Designing a minibinder against a Deinococcus DUF1579 protein

The target is a DUF1579 domain-containing protein from Deinococcus, and its sequence here may be a single domain of it: MSEHDFDFLHGNWVIQNRRLRDRLVGSQDWEEFQTVARVRPALGSLGNVEDINRPDGTPLGLTVRAFERAAQRWTIQWIGASDGAFQSPMTGTFTAGVGTFYGDDEWKGQPCRCRFTWQVLSPSEAHWEQALSTDGGVGWETNWTMDFRRSGSRA

The site lies mostly on beta strands, which offer threonines, a few hydrophobic side chains and charges of both signs. The binder is a helical minibinder of 87 residues.

Its starting sequence is: QPLTPDERSGLHDPEARRRAERTLEELAARLRRTIAAYKRSGSPEDRAEARTGYDSLAAFRKLAARRYAVPDRPEYLDPLREFERLQ

This is the structural model for those sequences.
């Protein structure tokens, strides 16, 4: 783990999204859509900001990430463009290019635990998943995946 | 979930497959060490560290199999099964 764990993510990306239309009901009704992201460093070496849009430029949200040196961990927070609402923070670390992050969440009034998993695959490819648990982290339902492909700049 | 066209193109990238195998080896080694620490101490902190290692290895193993056709191997499966038995 280090303050450089998210350096791979700097730059421009095209993202293939798969997302469940309804969560925590055992659904297999997935939607698919593309987004684009620009990730820039912030706070010197300690963080970054991800600006997420549709391919036509319509804003979807921001993600901010910061490394807390004293705690030796990352915090991640999403802000949606539809209402400017900050979602609950997620905290976690990386090992060998795989990051696992946890936080509290809710879905339609139901409390749950949320997990993000990051997987660095190459300089030009990464994978992200979100999953929810209603049983304290014993069982998990994946409800959103993102496949990142670097765009427009290198190789 | 079926592979997208981009995911299918990854099946023919031997360098990416080799990187995925090295990552699996590192994650498996970490999980073995954190399991050993948990077995010695029984502490909640060591259990949590092993649980994180389990989640990381389990998730990446599925992706590596799907994206790069990396087969299951005892080096990856055995520490997952060992942690499951401790739960």
């Amino acid at each position: 783990m280090s303050e450089h764990d998210f350096d791979f993510l700097h730059g421009n990306w095209v993202i293939q999204n798969r997302r469940l239309r309804d969560r925590l009901v055992g659904s297999q009704d997935w939607e698919e859509f593309q987004t684009v992201a620009r990730v820039r460093p912030a706070l010197g070496s300690l963080g970054n900001v991800e600006d997420i849009n549709r391919p036509d430029g319509t804003p979807l949200g921001l993600t901010v990430r910061a490394f807390e040196r004293a705690a030796q961990r990352w915090t991640i927070q999403w802000i949606g463009a539809s209402d400017g609402a900050f979602q609950s923070p997620m905290t976690g670390t990386f090992t060998a290019g795989v990051g696992t992050f946890y936080g509290d969440d809710e879905w339609k009034g139901q409390p749950c635990r949320c997990r993000f998993t990051w997987q660095v695959l190459s300089p030009s490819e990464a994978h992200w998943e979100q999953a929810l648990s209603t049983d304290g982290g014993v069982g998990w339902e994946t409800n959103w995946t993102m496949d990142f492909r670097r765009s427009g700049s290198r190789a | 979930q079926p592979l997208t066209p981009d995911e299918r193109s990854g099946l023919h990238d031997p360098e990416a497959r080799r990187r995925a195998e090295r990552t699996l080896e590192e994650l498996a080694a970490r999980l073995r060490r954190t399991i050993a620490a948990y077995k010695r101490s029984g502490s909640p902190e060591d259990r949590a560290e092993a649980r994180t290692g389990y989640d990381s290895l389990a998730a990446f193993r599925k992706l590596a199999a799907r994206r790069y056709a990396v087969p299951d191997r005892p080096e990856y499966l055995d520490p997952l099964r060992e942690f499951e038995r401790l739960q």

Each candidate makes one substitution in the running best, which at first is this starting binder. Every structure here is computed, and every binding outcome is inferred from those models rather than measured.

1. The Arg30His candidate and the running best are predicted to bind about equally: true or false? False; the candidate is predicted to bind far better. On helix 2, arginine and histidine both rest against the target's Thr95, but with histidine the binder's Leu27 also reaches the target's Ala96. The shorter side chain may let the helix settle more closely. His30 is carried forward.

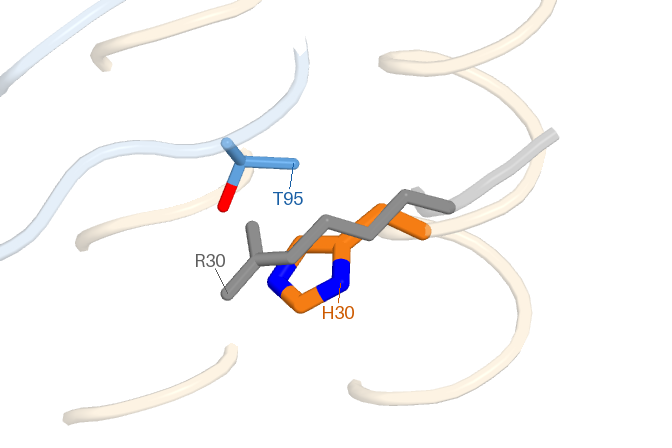
Arg30His beside the target's Thr95, with the old side chain in gray, the new one in orange and the target in blue. Each close-up shows one of several predicted models, with close polar atoms joined by dashes; a bond that most other predictions lack is treated as absent in the text.

2. Does Gln1Val improve predicted binding? No, it stays about the same. The glutamine at the binder's tip has no lasting contact, and valine only grazes the target's Arg18. Elsewhere, the binder's Glu7 nears the like-charged target Asp147, and the binder's Asp55 loses its packing against the target's Arg115, with little apparent net effect. Gln1 stays.

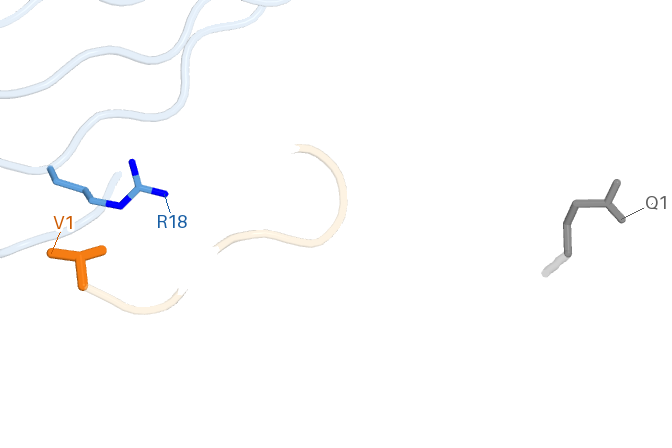
Gln1Val and the target's Arg18, with the old binder laid onto the new pose.

3. Is the Thr23Tyr candidate predicted to bind more strongly? No, it appears to bind far more weakly. Thr23, on helix 2, lightly brushes the target's Ala96 and Val98. With tyrosine, the binder cannot be placed reliably, so there are no new contacts to read. A plausible inference is that the ring is too large for the space. Thr23 stays.

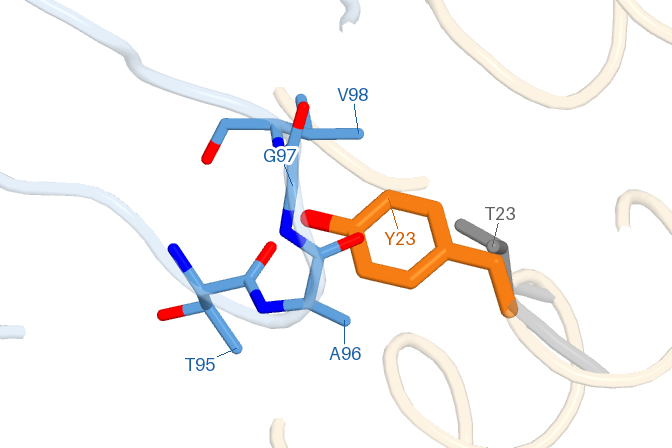
Thr23Tyr laid onto the earlier design's pose, beside the target's Thr95, Ala96, Gly97 and Val98.

4. Is it true that Leu63Phe leaves predicted binding about equal? No, the candidate is modelled to bind worse. Leu63, on helix 3, lies against the target's Gln119, Leu121 and His127, and phenylalanine meets the same residues. The contacts alone do not explain the loss, though a flat, rigid ring may fit this patch less well than a branched chain. Leu63 stays.

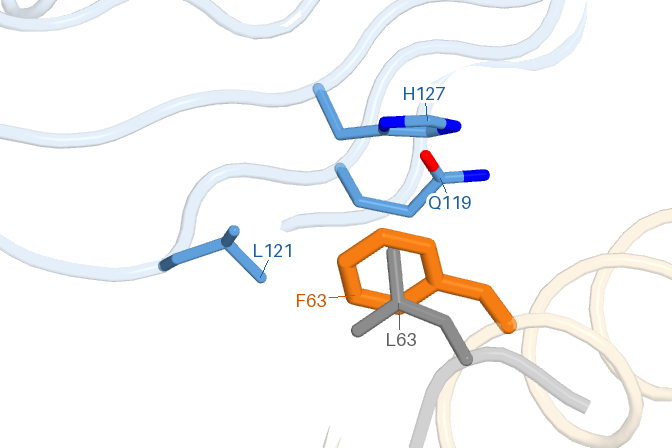
Leu63Phe with the target's Gln119, Leu121 and His127.

5. Does Arg67Trp make the modelled binder hold the target better? No, predicted binding is far worse. Arg67, on helix 3, forms salt bridges with the target's Glu125 and Asp147, whereas the tryptophan candidate finds no dependable position on the target. A bulky neutral ring cannot pair with these acids as arginine does, so lost charge, added bulk or both may be responsible. Arg67 stays.

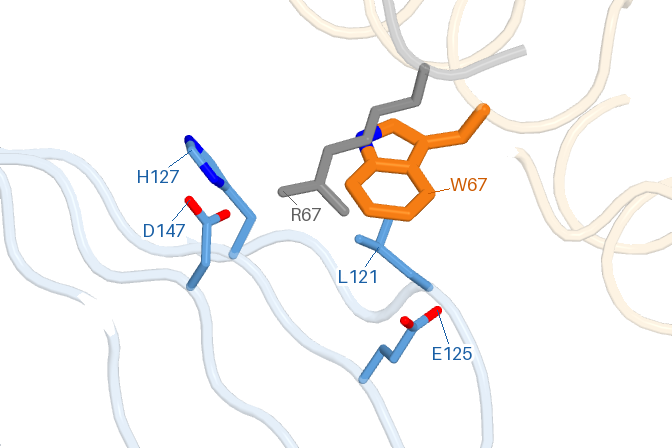
Arg67Trp with the target's Leu121, Glu125, His127 and Asp147.

6. Is the Arg51Val candidate predicted to bind more strongly? Yes, it appears to. Arg51, on helix 3, only skims the target's Tyr102, Gly137 and Val138, and valine keeps just the light touch on Tyr102. No new contact explains the gain. Perhaps it helps to remove a long, flexible, charged side chain that has no acidic partner on the target. Val51 joins His30 in the running best.

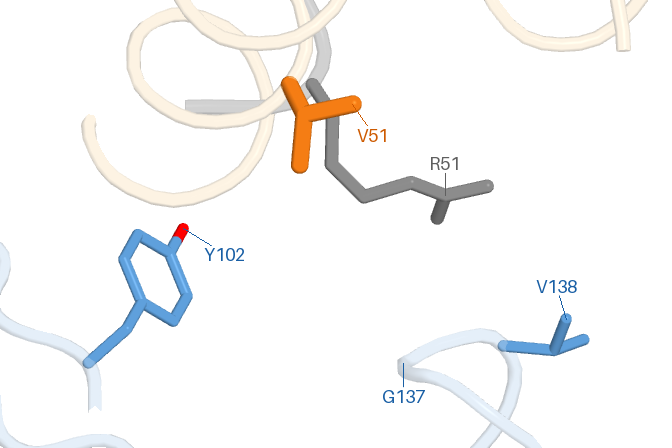
Arg51Val with the target's Tyr102, Gly137 and Val138.

7. The Ala59Thr candidate and the running best are expected to bind about equally: true or false? False; the candidate is expected to bind better. Ala59, on helix 3, scarcely reaches the target's Thr117 and Gln119. Threonine hydrogen-bonds to Gln119 through both backbone and side chain, so its hydroxyl probably suits this polar spot. Elsewhere, the binder's Arg19 gains a hydrogen bond to the backbone of the target's Leu121, and the binder's Thr52 settles against the target's Thr100. Thr59 is carried forward.

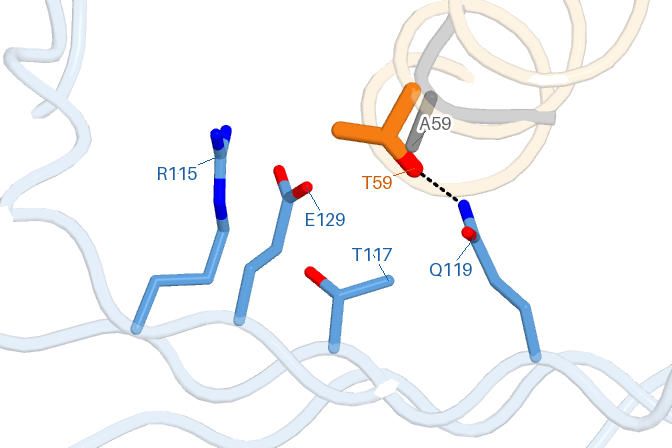
Ala59Thr with the target's Arg115, Thr117, Gln119 and Glu129.

8. Does Ser9Glu raise predicted binding? No, it stays about the same. Ser9, on helix 1, has no regular partner, while glutamate forms a salt bridge with the target's Arg149. However, the binder's Asp6 now sits near the target's Asp147, another acid. That repulsion may offset the bridge, or the bridge may be worth little in competition with water. Ser9 stays.

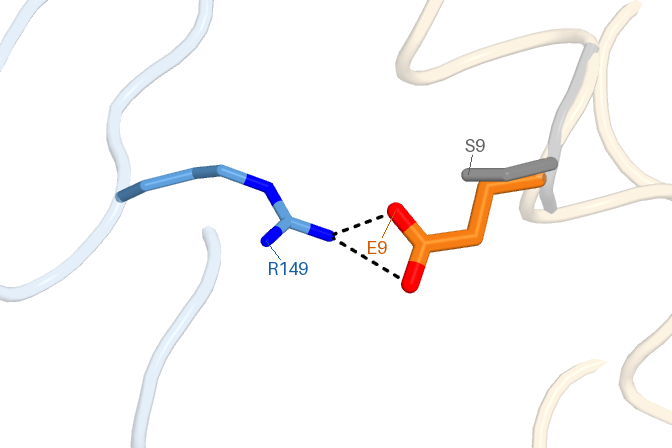
Ser9Glu with the target's Arg149.

9. Is the Asp6Ile candidate predicted to bind more strongly? No, it appears comparable. Asp6, on helix 1, makes a salt bridge with the target's Arg149, and isoleucine trades it for glancing contact with the target's Glu125, Asp147 and Arg149. The bridge seems dispensable, perhaps because an acid here must also tolerate the target's nearby acids. Asp6 stays.

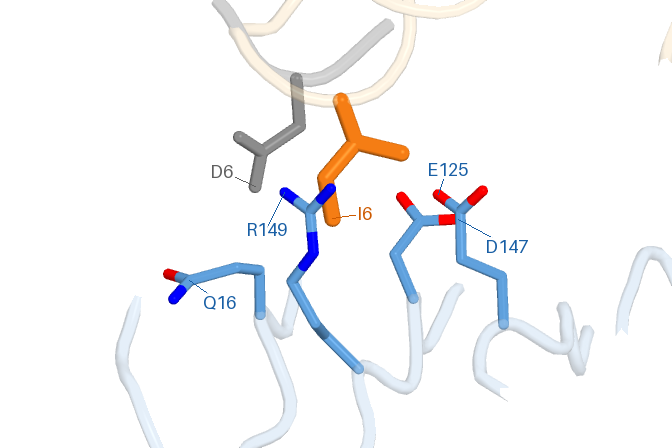
Asp6Ile with the target's Gln16, Glu125, Asp147 and Arg149.

10. Is it true that Lys62Arg leaves predicted binding about equal? Yes, it is about equal. Lys62, on helix 3, makes no consistent contact, whereas arginine forms a salt bridge with the target's Glu129. Meanwhile, the binder's Leu63 loses its packing against the target's Leu121, and the binder's Arg67 loses its bridge to the target's Glu125. The gain and the losses plausibly cancel. Lys62 stays.

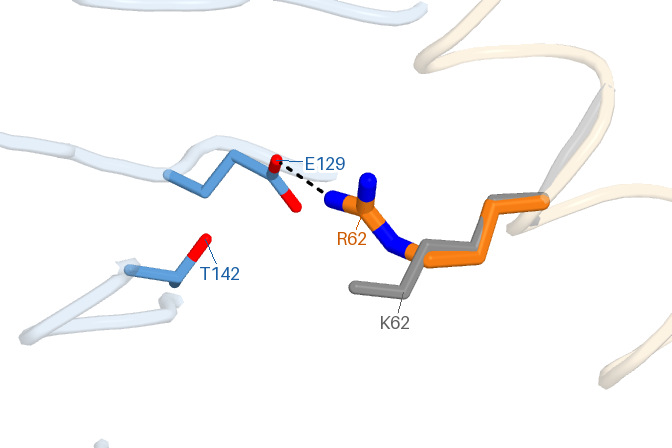
Lys62Arg with the target's Glu129 and Thr142.

11. Does Leu11Arg improve computed binding? No, it remains much the same. Neither side chain engages the target steadily from this spot on helix 1. The binder's Asp6 comes close to the like-charged target Glu125, and the binder's Arg67 loses its bridge to that residue, which suggests that this particular bridge can be spared. Leu11 stays.

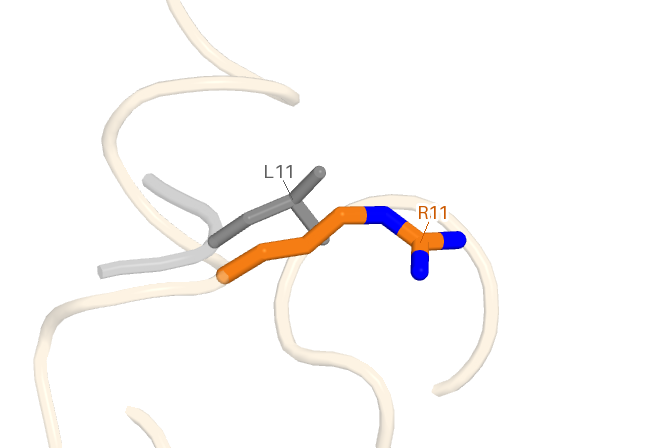
Leu11Arg, with no target residue near enough to draw.

12. Is the Glu7Tyr candidate predicted to bind more strongly? No, it appears comparable. In the running best, Glu7 on helix 1 has no stable contact with the target, and tyrosine finds none either. An aromatic ring presumably adds little without a surface to lie against. Glu7 stays.

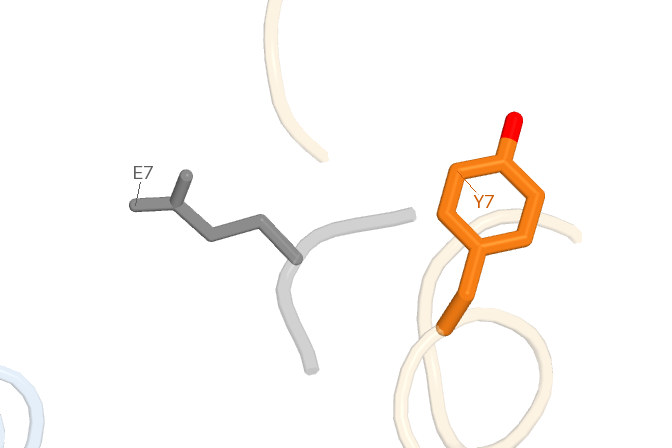
Glu7Tyr, with the old binder laid onto the new pose and no target residue near enough to draw.

13. With Val51 and Thr59 now in the binder, a Gln1Val candidate and the running best are predicted to bind about equally: true or false? True, about equally. Glutamine again has no settled partner, while valine this time rests against the target's Arg18. Chain ends tend to be mobile, which may limit the value of that contact. Gln1 stays.

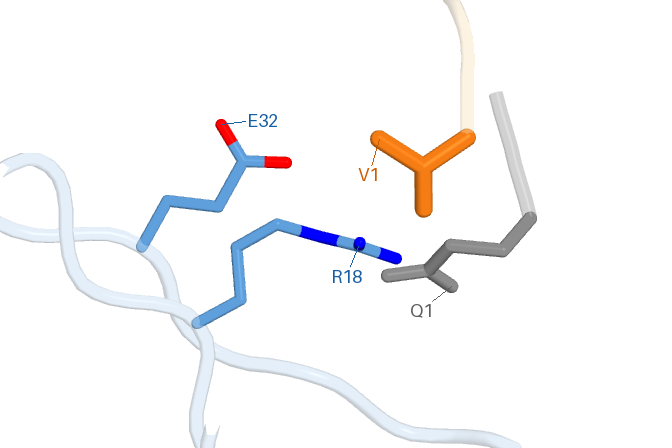
Gln1Val and the target's Arg18 and Glu32, with the old binder laid onto the new pose.

14. Does Leu63Pro strengthen predicted binding? No, it becomes far worse. Where leucine nestles against the target's Gln119, Leu121 and His127, proline only grazes Gln119. The binder also loses the hydrogen bonds from its Arg19 to the target's Leu121 backbone and from its Thr59 side chain to the target's Gln119. Proline lacks the backbone hydrogen that a helix relies on, so it probably distorts helix 3 as well as removing packing. Leu63 stays.

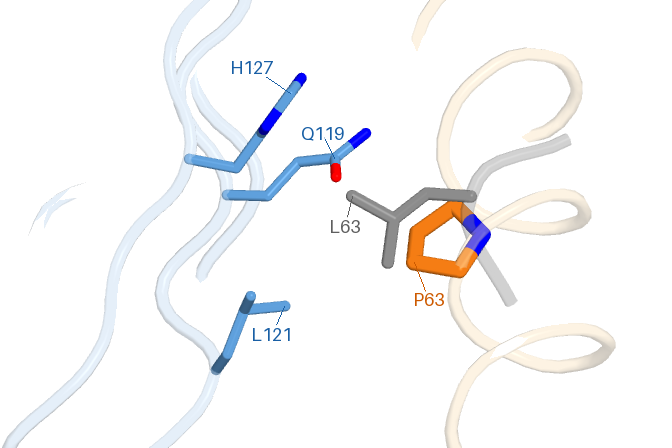
Leu63Pro with the target's Gln119, Leu121 and His127.

15. Is the Asp6Trp candidate predicted to bind more strongly? No, it appears comparable. Tryptophan gives up the aspartate's salt bridge with the target's Arg149 and lies across the target's Gln16, Asp147 and Arg149. Covering such polar residues probably brings little hydrophobic benefit. With aspartate, isoleucine and tryptophan all faring alike, this binder position seems tolerant. Asp6 stays.

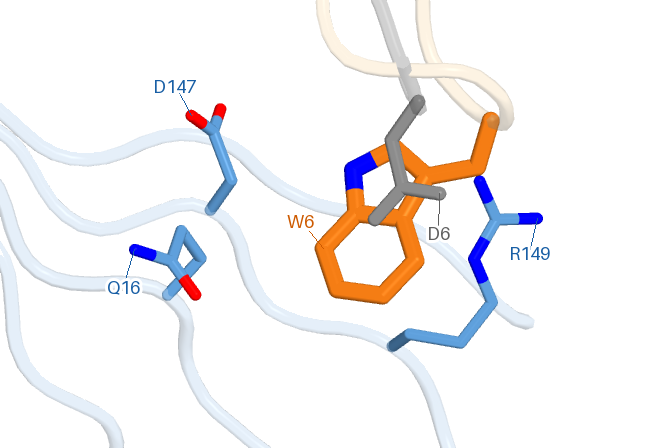
Asp6Trp with the target's Gln16, Asp147 and Arg149.

The best design overall carries Arg30His, Arg51Val and Ala59Thr. Its interface is modelled with confidence, and it is predicted to bind far better than the start.

Its sequence is: QPLTPDERSGLHDPEARRRAERTLEELAAHLRRTIAAYKRSGSPEDRAEAVTGYDSLATFRKLAARRYAVPDRPEYLDPLREFERLQ

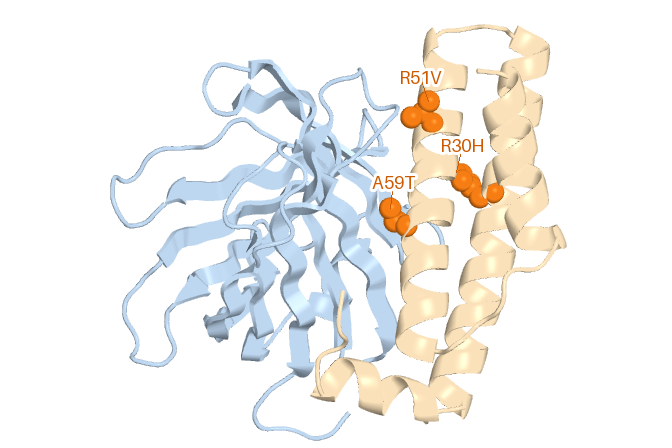
The whole final complex, with the target in pale blue, the binder in pale orange and the side chains that differ from the start as orange spheres.

The predictions favor a binder that holds this target through helices 2 and 3. On helix 2, they prefer histidine to arginine at position 30, against the target's Thr95, and a small threonine to tyrosine at 23. On helix 3, they prefer a compact valine at 51, a threonine at 59 to hydrogen-bond with the target's Gln119, a leucine at 63 for the patch around the target's Leu121, and an arginine at 67 facing the target's Glu125 and Asp147. The modelled interface also includes hydrophobic packing by the binder's Leu27 and Phe60 and polar bonds from its Asp55 and Ser56, though no candidate tests these positions.

The predictions argue against large rings at binder positions 23, 63 and 67, and against proline at 63. They offer little reward for the substitutions tried at the chain's tip or on helix 1, or for a new salt bridge that comes at the cost of existing contacts.